# Designing a minibinder for the FAD-binding domain of a halobenzoate dioxygenase component

The target is the FR-type FAD-binding domain of the 2-halobenzoate 1,2-dioxygenase electron transfer component from Burkholderia cepacia. Its site spans several strands and neighbouring loops, with a mix of aromatic, aliphatic and polar side chains.

Target sequence: KSTMTGQMTEIDRGSSSTLQFTLAIDPSSKVDFLPGQYAQLRIPGTTESRAYSYSSMPGSSHVTFLVRDVPNGKMSGYLRNQATITETFTFDGPYGAFYLR

Starting binder, 82 residues: SVSDYEIEKLAKQLLKLIKKDNVDDVLDFVKKYSSEVILRVLYRISKFNLSKKDKELYYKSYGLIANYFAEQDPGKYGHKNH

Backbone model:
Amino acid sequence: KSTMTGQMTEIDRGSSSTLQFTLAIDPSSKVDFLPGQYAQLRIPGTTESRAYSYSSMPGSSHVTFLVRDVPNGKMSGYLRNQATITETFTFDGPYGAFYLR
Amino acid sequence: SVSDYEIEKLAKQLLKLIKKDNVDDVLDFVKKYSSEVILRVLYRISKFNLSKKDKELYYKSYGLIANYFAEQDPGKYGHKNH
């Protein structure tokens, strides 16, 4: 478990149900997760975090997350209405037991 | 319990949906089964000889599915701590 930061390089707002975004991680950092594990992402400007499963290949310097776009969702609302390319997100992890053995 | 033959059949079916990159179809499929069955299915798919593109779609869907099951039963897969 470690706290990391990543800069958003891509966000796809085209789906009505799901937001997809990708963070670039410092190449010197190592994101060590198993498929099915999740990160706790801090909602920018708050002390709250939300859990999202890693949705990209383990070991990559780019990590992708999928977020369900729900009414009045604080994180999904931020991602749809405010987040911009180059914005930095703080996250920690990995967590969870839904993974391959 | 679900047989190895049935897991193989489900793995081929789910992989088709994964390759189409349609998140709603993937979710509609996995809703029909328990998380334990779907973990076995995902494990079986991991053993297929997938192209680089299909591997990327596989990992995308894995995350989508993990999010879904975590929402259905938050304590089961570590949301309450490991």

The starting binder meets this site through helix 3, helix 4 and the loop that follows. All structures and binding outcomes here are computed by a model, with nothing measured at the bench. Each mutant is made from the running best, initially the starting binder, and compared with it.

1. What happens with L to M at position 39 and H to K at position 79? Prediction: The mutant is expected to be a weaker binder and is set aside. Originally, L39 in helix 3 rests against target F98, and H79 in the loop against target Y38. The model cannot place the mutant reliably, so neither substitution can be singled out.

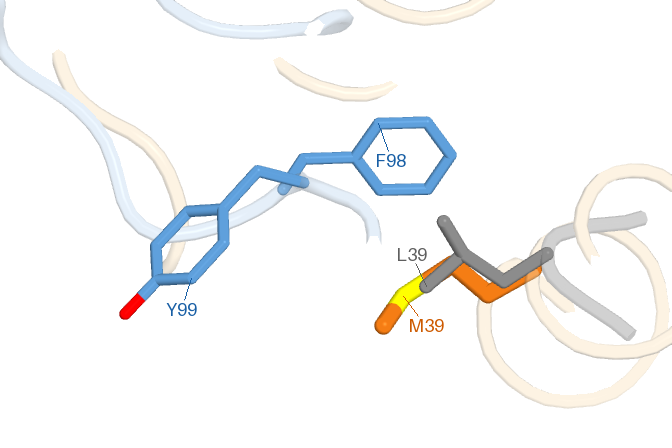
L to M at position 39 beside target F98 and Y99, with the old side chain gray, the new one orange and target residues blue. The close-ups each come from a single predicted structure, whose polar contacts are dashed; the discussion ignores those that don't recur across predictions.

2. How does helix 4 take K to R at position 55 with Y to N at position 59? Prediction: Predicted affinity is lower, so the running best stands. Binder K55 only grazes target M57, whereas Y59 lies against target P35, S56, M57 and P58. A small, polar asparagine probably covers that patch poorly, though the mutant's binding geometry is uncertain and the arginine may contribute.

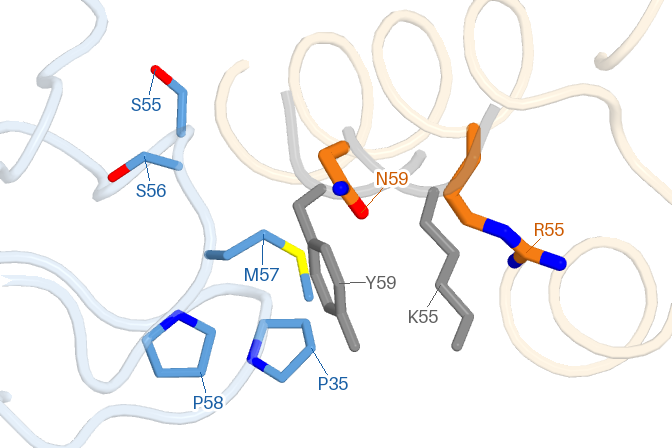
Y to N at position 59 and K to R at position 55, with target P35, S56, M57 and P58.

3. What about Y to R at position 59 with A to Y at position 66? Prediction: By the model, this mutant is far less likely to bind, and it is dropped. Helix 4 gives up the ring that meets target P35 and P58, while a bulky tyrosine replaces the alanine tucked against target G36 and F98. Lost packing plus crowding is a plausible cause, but there is no dependable structure to confirm it.

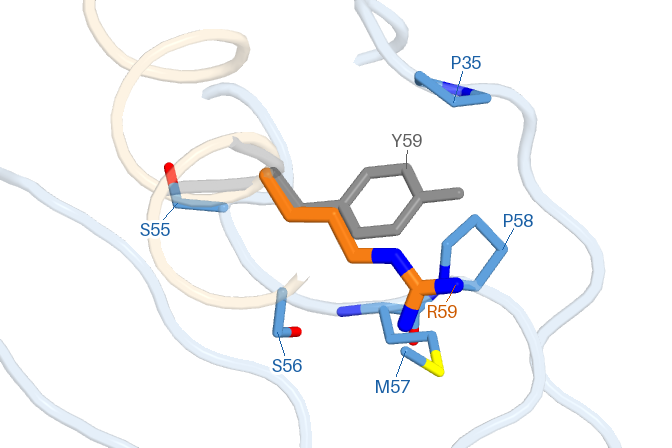
Y to R at position 59, laid onto the earlier design's pose, with target P35, S56, M57 and P58.

4. What follows from L to R at position 42 and Y to H at position 77? Prediction: The predicted effect is negative, and neither is kept. L42 in helix 3 touches target F98, but arginine finds no lasting partner. Loop residue Y77 lies against target A97 and F98, with a backbone hydrogen bond to A97; histidine meets target Y38 instead. Binder L39 and Y62 also lose target F98, and Y43 loses target L100. Binder D24 gains hydrogen bonds to target S15 and S16, while binder K31 nears the like charge of target R68. The binder appears to shift away from the hydrophobic loop.

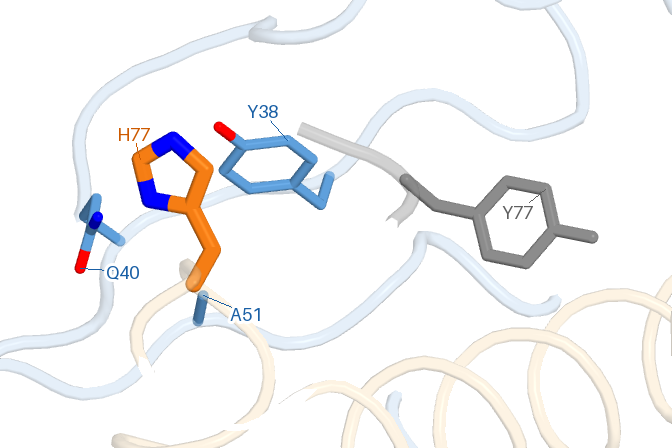
Y to H at position 77, with the old binder laid onto the new pose, near target Y38, Q40 and A51.

5. Does V to I at position 23 make a difference? Prediction: Expected binding is about the same, and valine stays. This helix 2 residue goes from brushing target S17 and T18 to resting against T18. The added methyl group seems to count for little at the edge of the site.

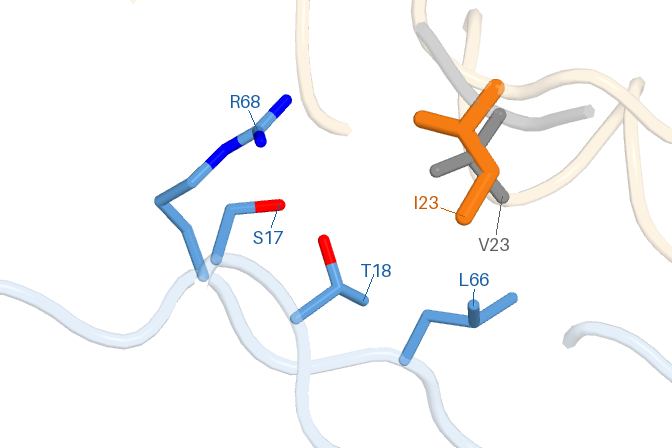
V to I at position 23, with target S17, T18, L66 and R68.

6. How do K to G at position 60 and E to K at position 71 fare? Prediction: A weaker binder is expected, so the pair is discarded. In helix 4, K60 hydrogen-bonds to target Q20 and leans on target L66, which glycine hardly reaches. Reversing the charge at position 71 removes the salt bridge to target R68. Binder N67 also loses its hydrogen bonds to target S53 and L66, and a new bond from the binder's G63 backbone to S53 apparently fails to compensate.

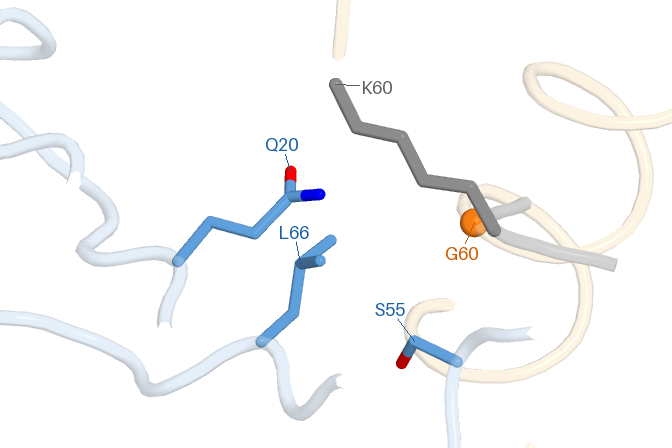
K to G at position 60, with target Q20, S55 and L66.

7. What does F to Y at position 29 do? Prediction: The predicted effect is neutral, leaving the running best unchanged. Neither ring at this helix 2 position keeps contact with the target, so the new hydroxyl has no evident role at the interface.

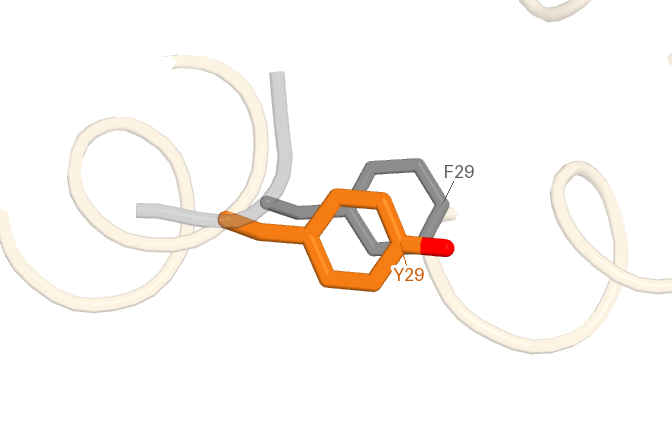
F to Y at position 29, with no target residue near enough to draw.

8. What comes of L to M at position 42 with A to R at position 66? Prediction: The model makes binding less likely, and the mutant is not retained. Binder L42 and A66 both adjoin target F98, and A66 also meets target G36. A long, charged arginine may fit badly in the space alanine occupies, but the mutant's placement is unreliable and methionine could share the blame.

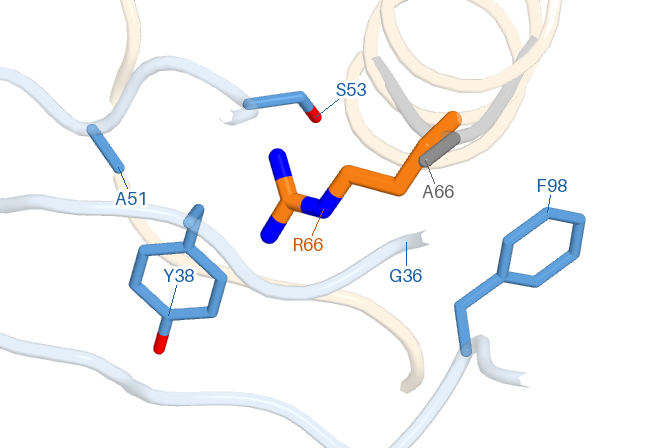
A to R at position 66, with target G36, Y38, A51, S53 and F98.

9. How does the binder respond to E to D at position 71? Prediction: Predicted affinity is essentially unchanged, and glutamate remains. The shorter aspartate still forms the salt bridge to target R68, although binder Y77 loses its packing against target A97. Either acidic side chain seems able to serve here.

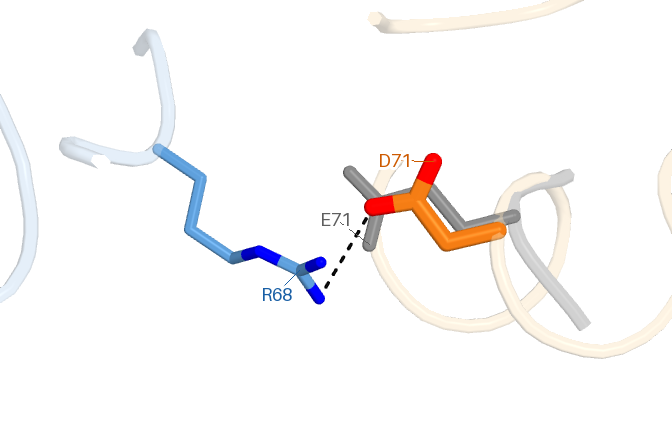
E to D at position 71, with target R68.

10. What is the effect of D to N at position 24 with Y to R at position 62? Prediction: The mutant is expected to bind about as well as the running best, which stays. In helix 2, asparagine loses the faint contact that D24 makes with target S17. In helix 4, Y62 lies against target P35, G36, F98 and L100 and hydrogen-bonds to the L100 backbone. Arginine keeps only P35 but bonds to its backbone, which may offset the lost packing.

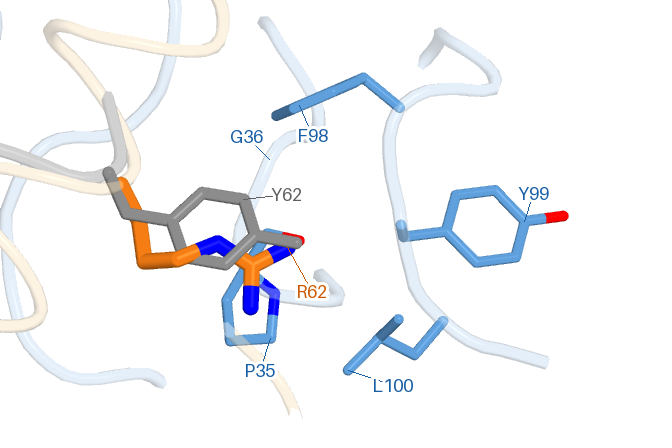
Y to R at position 62, with target P35, G36, F98, Y99 and L100.

11. What if L to M at position 39 is paired with N to T at position 67? Prediction: Modelled affinity is lower, and neither is adopted. Binder L39 contacts target F98, while N67 in helix 4 hydrogen-bonds to the target's S53 side chain and S53 and L66 backbones. Threonine is shorter and lacks the amide, so it probably cannot rebuild that network. With no trustworthy mutant structure, methionine remains a suspect too.

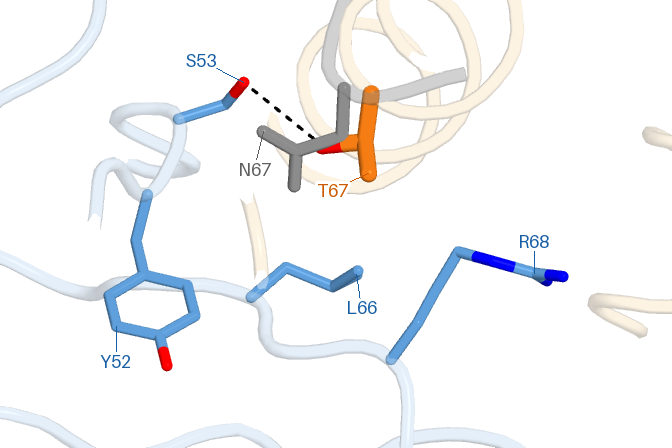
N to T at position 67, with target Y52, S53, L66 and R68.

12. How about L to I at position 39 with H to Q at position 82? Prediction: Predicted affinity is higher, and this mutant becomes the running best. Where leucine meets only target F98, isoleucine reaches F98, Y99 and L100. Binder Y62 gains a hydrogen bond to the F98 backbone, while A66 loses contact with target G36. At the binder's end, Q82 just skims target Q40, where histidine has no stable contact. Isoleucine's branching may suit the hydrophobic loop, though neither substitution is tested alone.

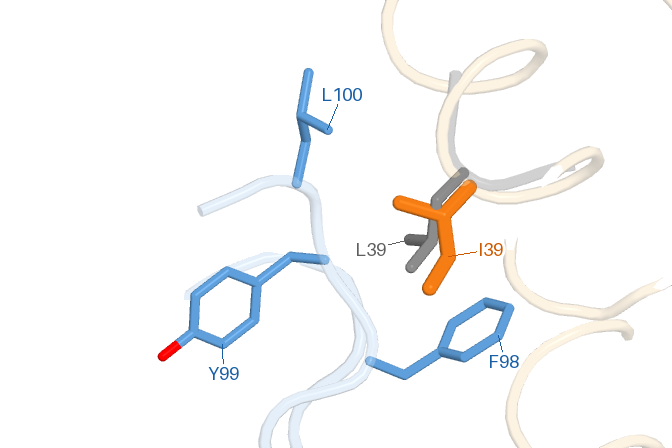
L to I at position 39, with target F98, Y99 and L100.

13. What happens with Y to L at position 62? Prediction: The predicted effect is negative, so tyrosine stays. Leucine touches target P35 and L100 but gives up G36, F98 and the hydrogen bond to the F98 backbone. Binder I39 loses target Y99 and L100, and Y43 loses L100, although binder L42, A66 and N67 gain contacts. Since arginine is tolerated in mutant 10, the position may need a long side chain that can hydrogen-bond to the target backbone.

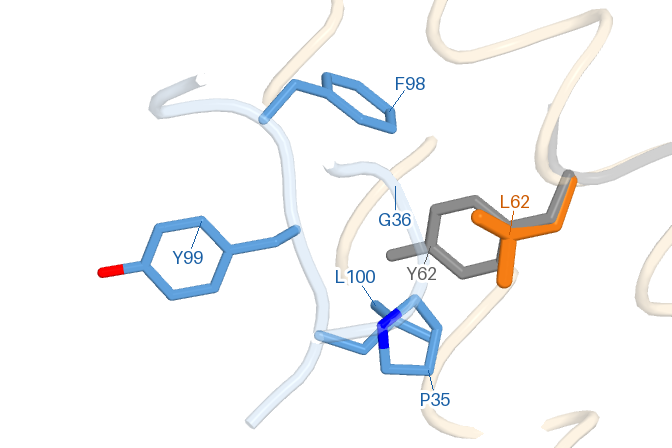
Y to L at position 62, with target P35, G36, F98, Y99 and L100.

14. What results from F to Y at position 29 together with K to L at position 52? Prediction: This is expected to be a stronger binder, and both substitutions carry forward. Position 29 still has no lasting target contact. In helix 4, L52 lightly brushes target M57, whereas lysine has no stable partner. The tyrosine alone is neutral in mutant 7, on an earlier background, which points to leucine. A nonpolar neighbour may suit M57, but so faint a contact explains little.

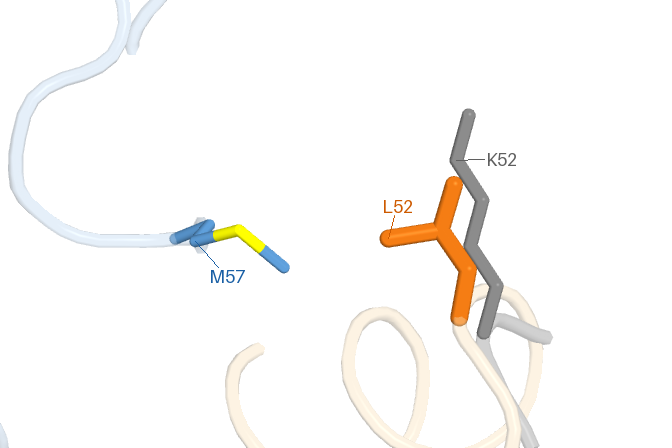
K to L at position 52, with target M57.

15. Does D to E at position 73 make a difference? Prediction: The mutant is more likely to bind, by the model, and takes over as the running best. This loop residue keeps its charge and grows by one methylene group. Neither version holds on to the target, so the contacts do not explain the gain.

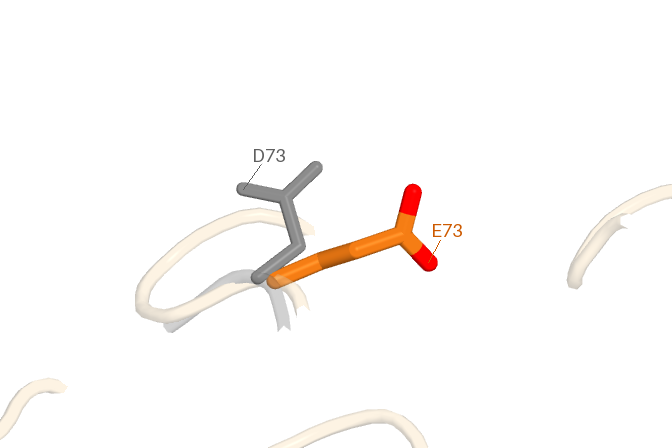
D to E at position 73, with no target residue near enough to draw.

16. What does Y to E at position 43 do? Prediction: Modelled affinity stays about level, and tyrosine is retained. From helix 3, glutamate rests against target L100 as the ring does, presumably through its nonpolar stem. Binder E71 and Q82 add packing against target R68 and R50, respectively, without a clear benefit.

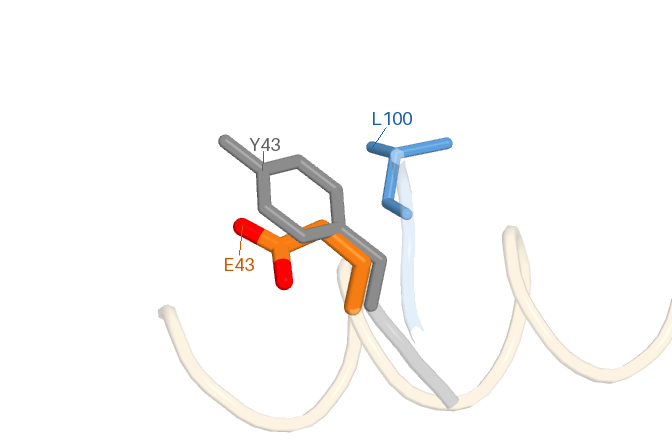
Y to E at position 43, with target L100.

The best design overall is mutant 15, which is expected to be a far stronger binder than the start and has a confidently modelled interface. It carries F to Y at position 29, L to I at position 39, K to L at position 52, D to E at position 73 and H to Q at position 82.

Final binder: SVSDYEIEKLAKQLLKLIKKDNVDDVLDYVKKYSSEVIIRVLYRISKFNLSLKDKELYYKSYGLIANYFAEQEPGKYGHKNQ

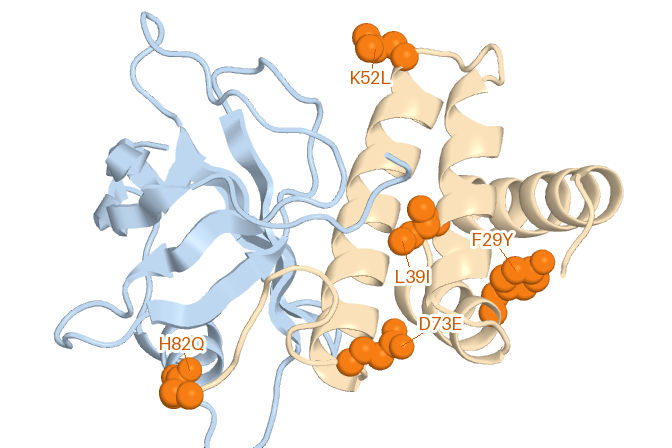
The whole final complex, with the target pale blue, the binder pale orange and side chains that differ from the start as orange spheres.

For this target, the predictions favor a nonpolar cradle around its F98, built from binder I39, L42, Y62, I65, A66, F69 and Y77. They suggest isoleucine at position 39, a small residue at 66, and a long hydrogen-bond donor at 62. At the target's M57 and P58, they favor keeping the aromatic binder Y59, with leucine nearby at position 52.

On the polar part of the site, the favored design pairs binder K60 with target Q20, binder N67 with target S53 and the L66 backbone, and an acidic residue at 71 with target R68. Binder G78 and H79 meet target Y38. Positions 23, 29 and 43 tolerate the substitutions tried, and glutamate is preferred at 73 for no visible reason.

The predictions argue directly against leucine at 62. From paired substitutions only, they also caution against methionine at 39, arginine at 42, bulk at 66, positive charge at 71, and giving up binder Y59, K60, N67 or Y77.